The starting design was a 113-residue nanobody (VHH) modelled against helices and loops of a bacterial DUF302 domain-containing protein. Structures and binding effects alike were evaluated in silico, not measured.

Target: MRLYLLEDFTSDQITAITSRLNEMELAGAMEGIYWLPCPQELLSDVQKDHTEECGPHCMAVEINGTELRMELLVRARNKLRCECVSYASPELRAHMIKYIDDMLTELDIYV

Starting design: DVQLQASGGGSVQAGGSLRLSCVASQNLDDLLQAGWYRQVPGSQRERVALIAGVFENYAGSVEGRFTISRDNAKNSIYLQMNNLKPEDSAVYYCRAVKGGIYWGQGTQVTVSS

Modelled complex:
């Protein structure tokens, strides 16, 4: 399992992060789970071909206790299992990690 | 920082159409999400439409009547509003998400019966 893990947030920091993710309207059906849409141009060819049937393609972010975890697996929101579900390329991974890091910087959170 | 400039508001009779435009200071592919919200005085801003990549999401009250779209070459996001109703009257704001949340200046839409 490949993930971007940030830990040891204070209670106030977790509250701010959760509030921002909710404000961005990224919340999923399960508590503590958020869906970050992946930019289309950084998806694999299979993922691009499957966009209409399986998309949107997203990475899951979990807030759990004092931790934030972003799974580096690109998931298809309309298909649980498909060949288009695969780990992000290095370029896509870096881009999505930057989204998280930028959000933390905007909140003045440095971990 | 993302700067947004909204335009295209105006007055129109019910049943009419308007097209809103929003120009972003950054490449649209660098945004996590973009969209349109609207606000009536005394109320909170409400979502009208969102776009992320090729995926579009609409408020139920506008579905089938409004269409969000993008033109990457012009760094622009559009809202085509058809079959307008008096309850669509509001100040419309474009919104971008990239780490933070950024708003354009509002553009007034007024629909008379």
């Amino acid at each position: 399992m490949r993930l971007y893990l940030l830990e040891d947030f204070t209670s106030d920091q977790i509250t701010a992060i959760t509030s921002r993710l909710n404000e961005m309207e990224l919340a999923g059906a399960m508590e503590g789970i958020y869906w970050l849409p992946c930019p289309q141009e950084l998806l694999s060819d299979v993922q691009k071909d499957h966009t209409e049937e399986c998309g949107p393609h997203c990475m899951a972010v979990e807030i759990n206790g004092t931790e934030l975890r972003m799974e580096l697996l690109v998931r298809a929101r309309n298909k649980l299992r498909c060949e288009c579900v695969s780990y992000a390329s290095p370029e896509l991974r870096a881009h999505m990690i930057k989204y998280i890091d930028d959000m933390l910087t905007e909140l003045d959170i440095y971990v | 920082d993302v700067q947004l400039q909204a335009s295209g508001g105006g007055s129109v009779q019910a049943g009419g159409s308007l097209r809103l435009s929003c120009v972003a200071s950054q490449n649209l592919d660098d945004l996590l999400q973009a969209g349109w919200y609207r606000q009536v005085p005394g109320s909170q801003r409400e979502r009208v439409a969102l776009i992320a990549g090729v995926f579009e999401n609409y408020a139920g009250s506008v579905e089938g009547r409004f269409t969000i779209s993008r033109d990457n070459a012009k760094n622009s996001i559009y809202l085509q509003m058809n079959n307008l109703k008096p309850e669509d009257s509001a100040v419309y704001y474009c919104r971008a998400v990239k780490g933070g949340i950024y708003w354009g200046q509002g553009t007034q839409v007024t629909v008379s019966s």

Numbering is sequential along each chain, and residues belong to the binder unless assigned to the target. In CDR1, L32 lay against target L26, P37 and Y99. In CDR2, A52 met target P37, and F55 covered target T51, G55 and P56. In CDR3, V97 and I101 rested on target M24, while R95 hydrogen-bonded to the backbone of target E23. Framework Y37 and R47 held target E25 by a hydrogen bond and a salt bridge, respectively. Each mutant was made from the best design so far, termed the parent.

## Mutant 1

G99->D pushed predicted binding downward. This CDR3 glycine had grazed a patch including target D102 and E106, which may have repelled aspartate. The mutant could not be placed reliably.

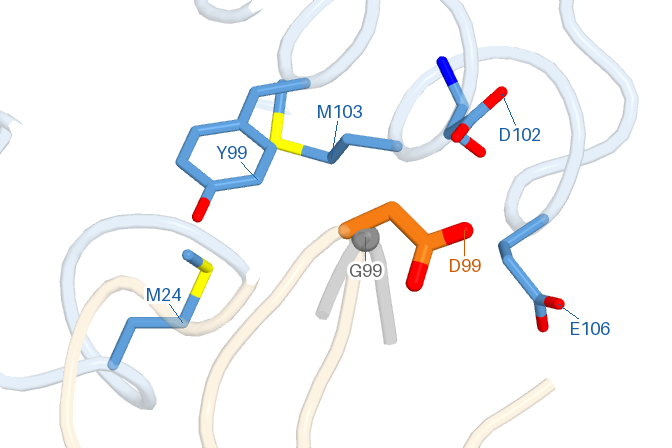
G99->D, with the old residue gray, the new orange, and target M24, Y99, D102, M103 and E106 blue. Each close-up shows one of several predicted models, with close polar atoms joined by dashes; the description keeps to bonds found in a majority of the models.

## Mutant 2

The L31->T mutation was predicted to leave the binder less able to bind. In CDR1, L31 had hydrogen-bonded to target Y99 through its backbone, which threonine also has, so that contact did not explain the loss. The new pose was uncertain.

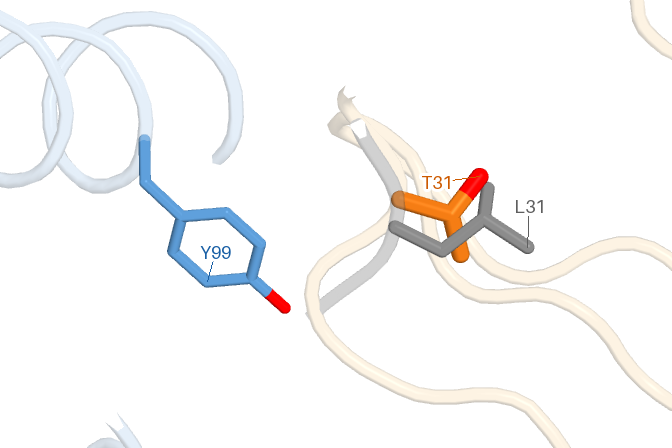
L31->T beside target Y99.

## Mutant 3

According to the structural model, G99->Y greatly increased binding. Tyrosine packed against target Y99, D102, M103 and E106, and hydrogen-bonded to target D102 and, through its backbone, target R20. Its ring probably covered helical surface that glycine had left bare. Elsewhere, Q33 and K98 gained hydrogen bonds, while D29 and L31 lost their contacts. This mutant became the parent.

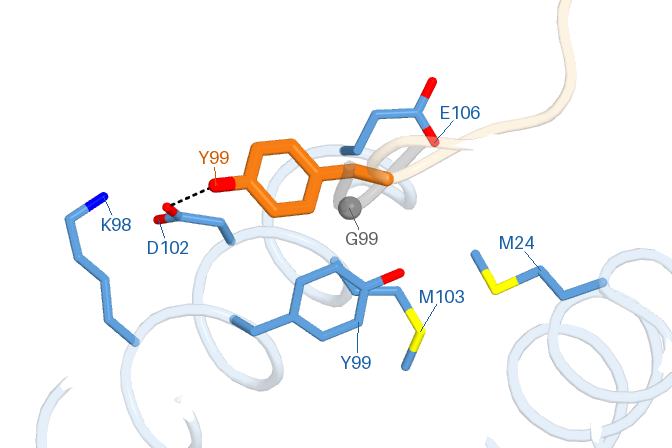
G99->Y among target M24, Y99, D102, M103 and E106.

## Mutant 4

In terms of predicted binding, V97->L + Y99->R + G100->E made the binder far inferior to the parent, with no dependable pose. Losing the tyrosine's contacts was a likely cause, although V97 had also packed against target M24, and glutamate was introduced near acidic target E106.

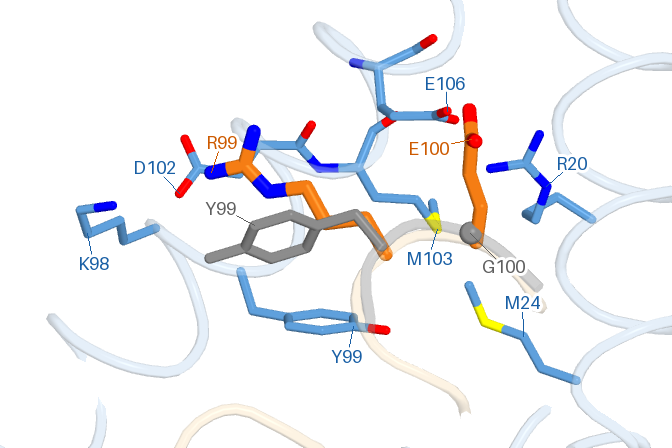
Y99->R + G100->E, laid onto the earlier pose, near target R20, Y99, D102 and E106.

## Mutant 5

Computed affinity following V54->L decreased relative to the parent. Both residues at this CDR2 position leaned on target Q40, but binder Y99 lost its packing with target M103. The longer side chain may have shifted the binder's seating.

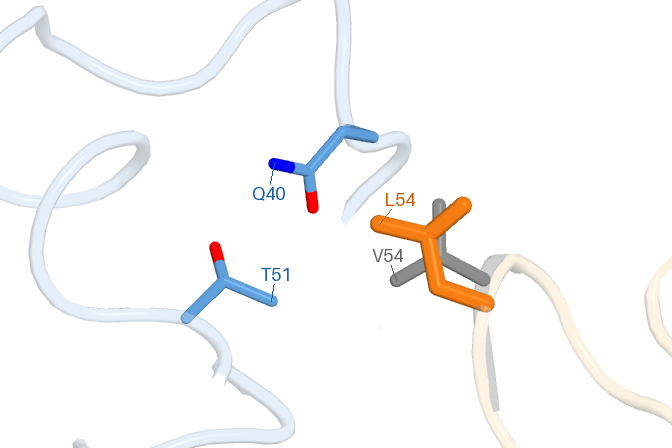
V54->L near target Q40 and T51.

## Mutant 6

L32->I + Y99->S drove modelled binding sharply downward and left the pose unresolved. Serine removed the ring spanning the target helix, while β-branched isoleucine may have fitted poorly against target L26, L36 and P37. Their effects could not be separated.

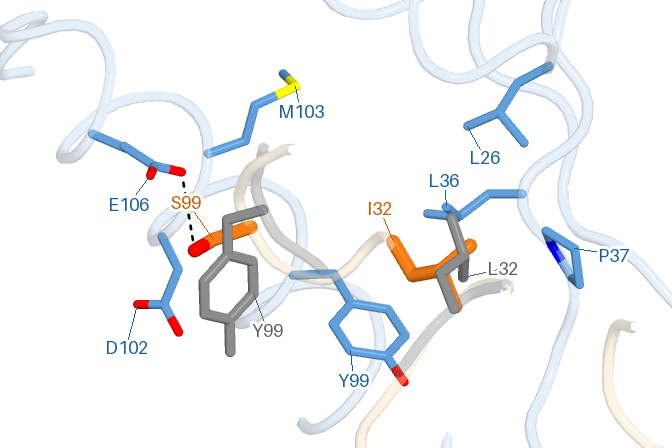
L32->I + Y99->S with target L26, L36, P37, Y99 and D102.

## Mutant 7

The L32->M + Q33->W + R95->M mutant was expected to be much less able to bind, and had no credible pose. Q33 and R95 had hydrogen-bonded to the target backbone at M24 and E23, respectively. Hydrophobic replacements plausibly sacrificed those bonds and disturbed the packing at position 32.

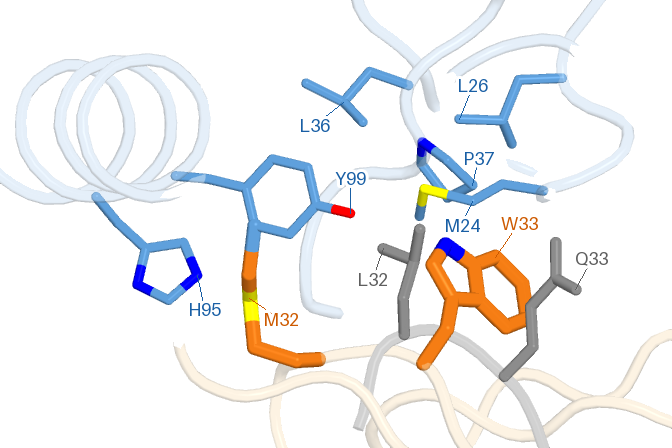
L32->M + Q33->W near target M24, L26, L36 and P37.

## Mutant 8

In the model, K98->P greatly decreased binding, and no reliable complex emerged. The backbone of K98 had hydrogen-bonded to target Y99. Proline lacks an amide hydrogen and restricts the chain, so it may have broken that bond or distorted CDR3.

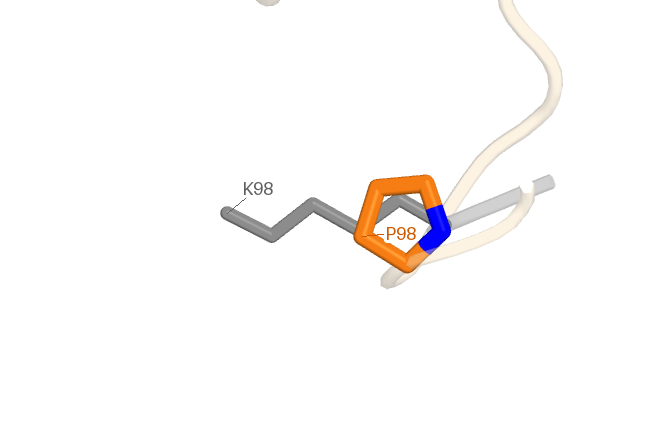
K98->P, with no target residue close enough to draw.

## Mutant 9

For predicted binding, V54->D + G100->S made the binder superior to the parent. D54 still lay against target Q40, and serine added a hydrogen bond to target R20. L32 and Y37 gained packing with target Y99 and E25, respectively, while F55 left target T51. Either mutation could have been responsible, and both were retained.

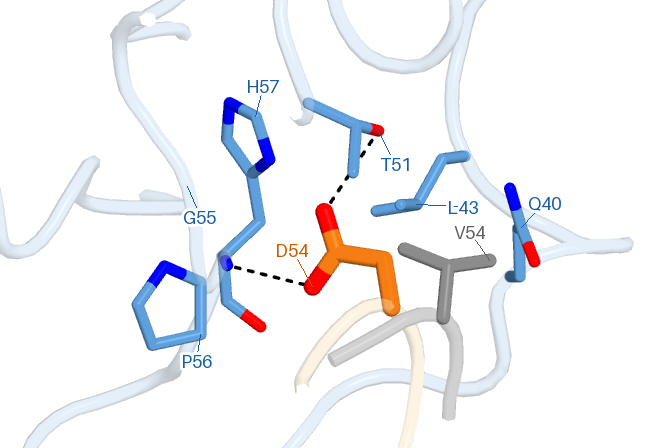
V54->D, with the old binder laid onto the new pose, near target Q40, T51 and P56.

## Mutant 10

Modelled affinity following L32->F + S100->I + I101->V fell steeply, with no trustworthy pose. Phenylalanine may have crowded the leucine's site, isoleucine lacked the hydroxyl that could bond to target R20, and valine offered less reach toward target E23 and M24.

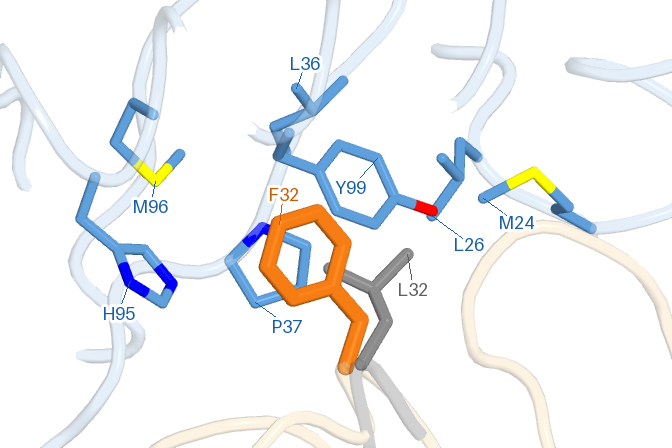
L32->F among target L26, L36, P37 and Y99.

## Mutant 11

A52->V pushed predicted binding upward and was carried forward. Alanine had made no stable contact in the parent, whereas valine reached target P37 and P56. Its extra methyl groups probably filled a gap beside these nonpolar rings.

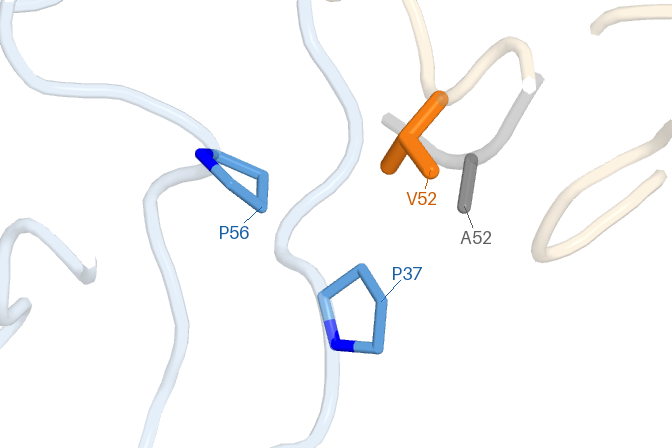
A52->V beside target P37 and P56.

## Mutant 12

G53->K + F55->Y + K98->D was predicted to leave the binder far less able to bind. Lysine may have crowded target Q40, which glycine had only brushed, and aspartate reversed a charge in the loop facing acidic target residues. F55 had rested on target G55 and P56. Without a reliable pose, the cause remained open.

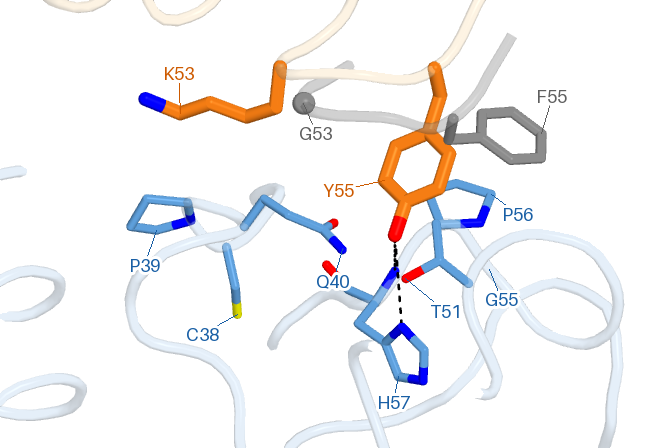
G53->K + F55->Y near target Q40, G55 and P56.

## Mutant 13

According to the model, Q33->M + F55->Y + N57->E increased binding, and all three were kept. Methionine exchanged a hydrogen bond to the backbone of target M24 for packing against target P37. Y55 preserved the ring's contacts and added a hydrogen bond to target N78, presumably through its hydroxyl. Position 57 made no lasting contact before or after. Individual contributions were not isolated.

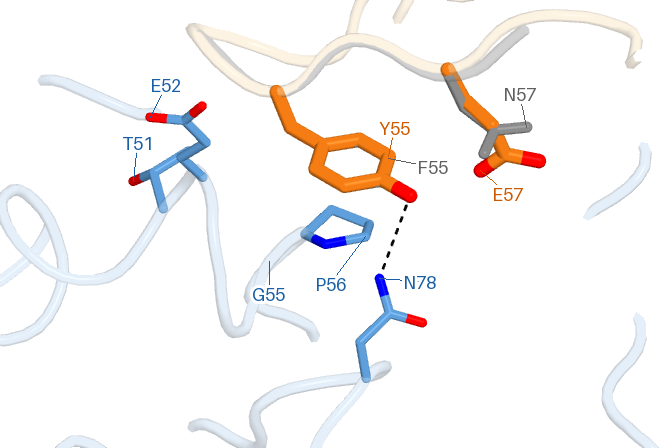
F55->Y + N57->E near target G55, P56 and N78.

## Mutant 14

In computed binding, G53->P + Y99->W made the binder far inferior to the parent. Tryptophan kept the packing but lost the hydrogen bond to target D102. Proline met target Q40, yet V52 left target P56, and D54 and Y55 lost hydrogen bonds to target Q40 and N78, respectively, suggesting a displaced CDR2.

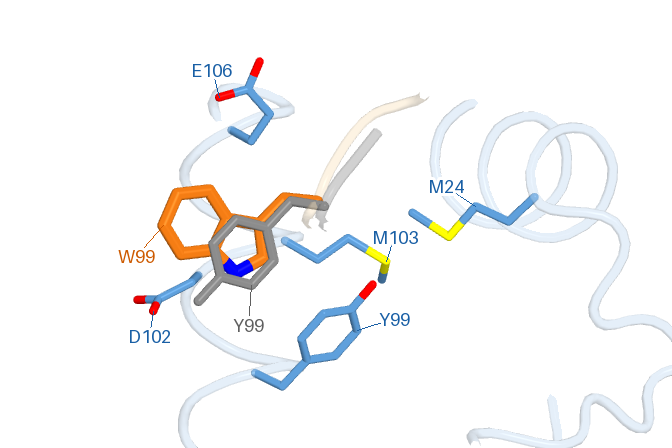
Y99->W among target Y99, D102, M103 and E106.

## Mutant 15

Predicted affinity following L28->I + D29->N was roughly maintained, and the parent was kept. Asparagine removed a like charge near target E41, apparently a minor liability. Neither new residue engaged the target consistently.

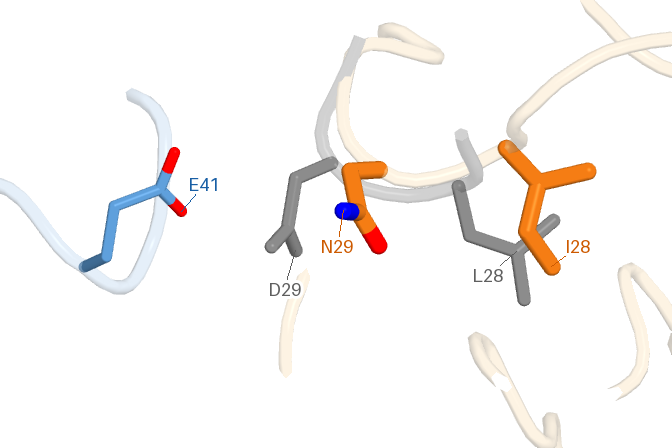
L28->I + D29->N with target E41.

## Mutant 16

M33->A + E56->A + Y99->F moved modelled binding downward, although R95 gained a salt bridge to target E25. Phenylalanine preserved the packing but not the hydrogen bond to target D102, and A33 no longer reached target P37. Either loss could have mattered. Position 56 had no stable contact in either design.

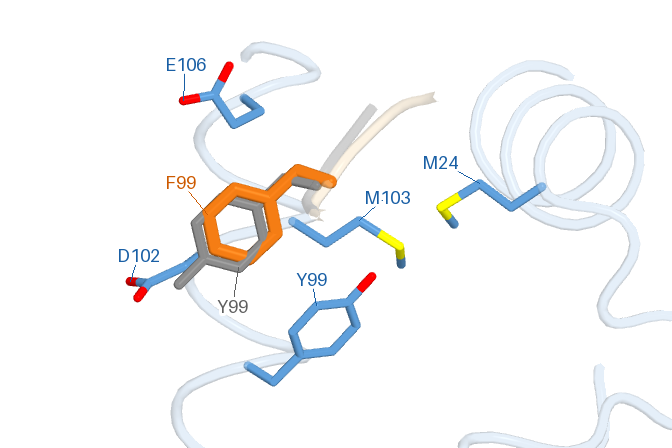
Y99->F among target Y99, D102, M103 and E106.

## Final design

The best design came from mutant 13 and carried Q33->M + A52->V + V54->D + F55->Y + N57->E + G99->Y + G100->S. It was predicted to bind far better than the start, with a confidently modelled interface.

Final sequence: DVQLQASGGGSVQAGGSLRLSCVASQNLDDLLMAGWYRQVPGSQRERVALIVGDYEEYAGSVEGRFTISRDNAKNSIYLQMNNLKPEDSAVYYCRAVKYSIYWGQGTQVTVSS

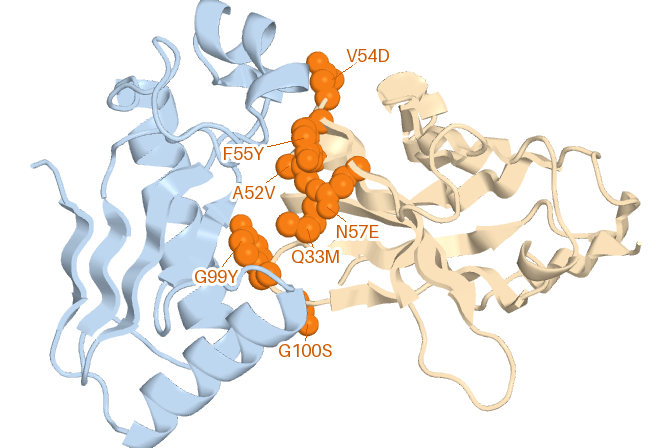
The final complex, with the target pale blue, the binder pale orange and side chains differing from the start as orange spheres.

The predictions most clearly favored tyrosine at binder position 99, combining helix packing with a hydrogen bond to target D102, and a small hydrophobic valine at 52 against target P37 and P56. They also favored hydrophobic M33, hydroxyl-bearing Y55 and small polar D54 and S100, although only in combinations. L32, V97 and I101 supplied aliphatic packing, Y37 and R47 held target E25, and R95 bonded to the target backbone. The predictions disfavored aspartate at 99, proline at 98, threonine at 31 and leucine at 54, along with every combination that replaced binder L32, G53 or Y99.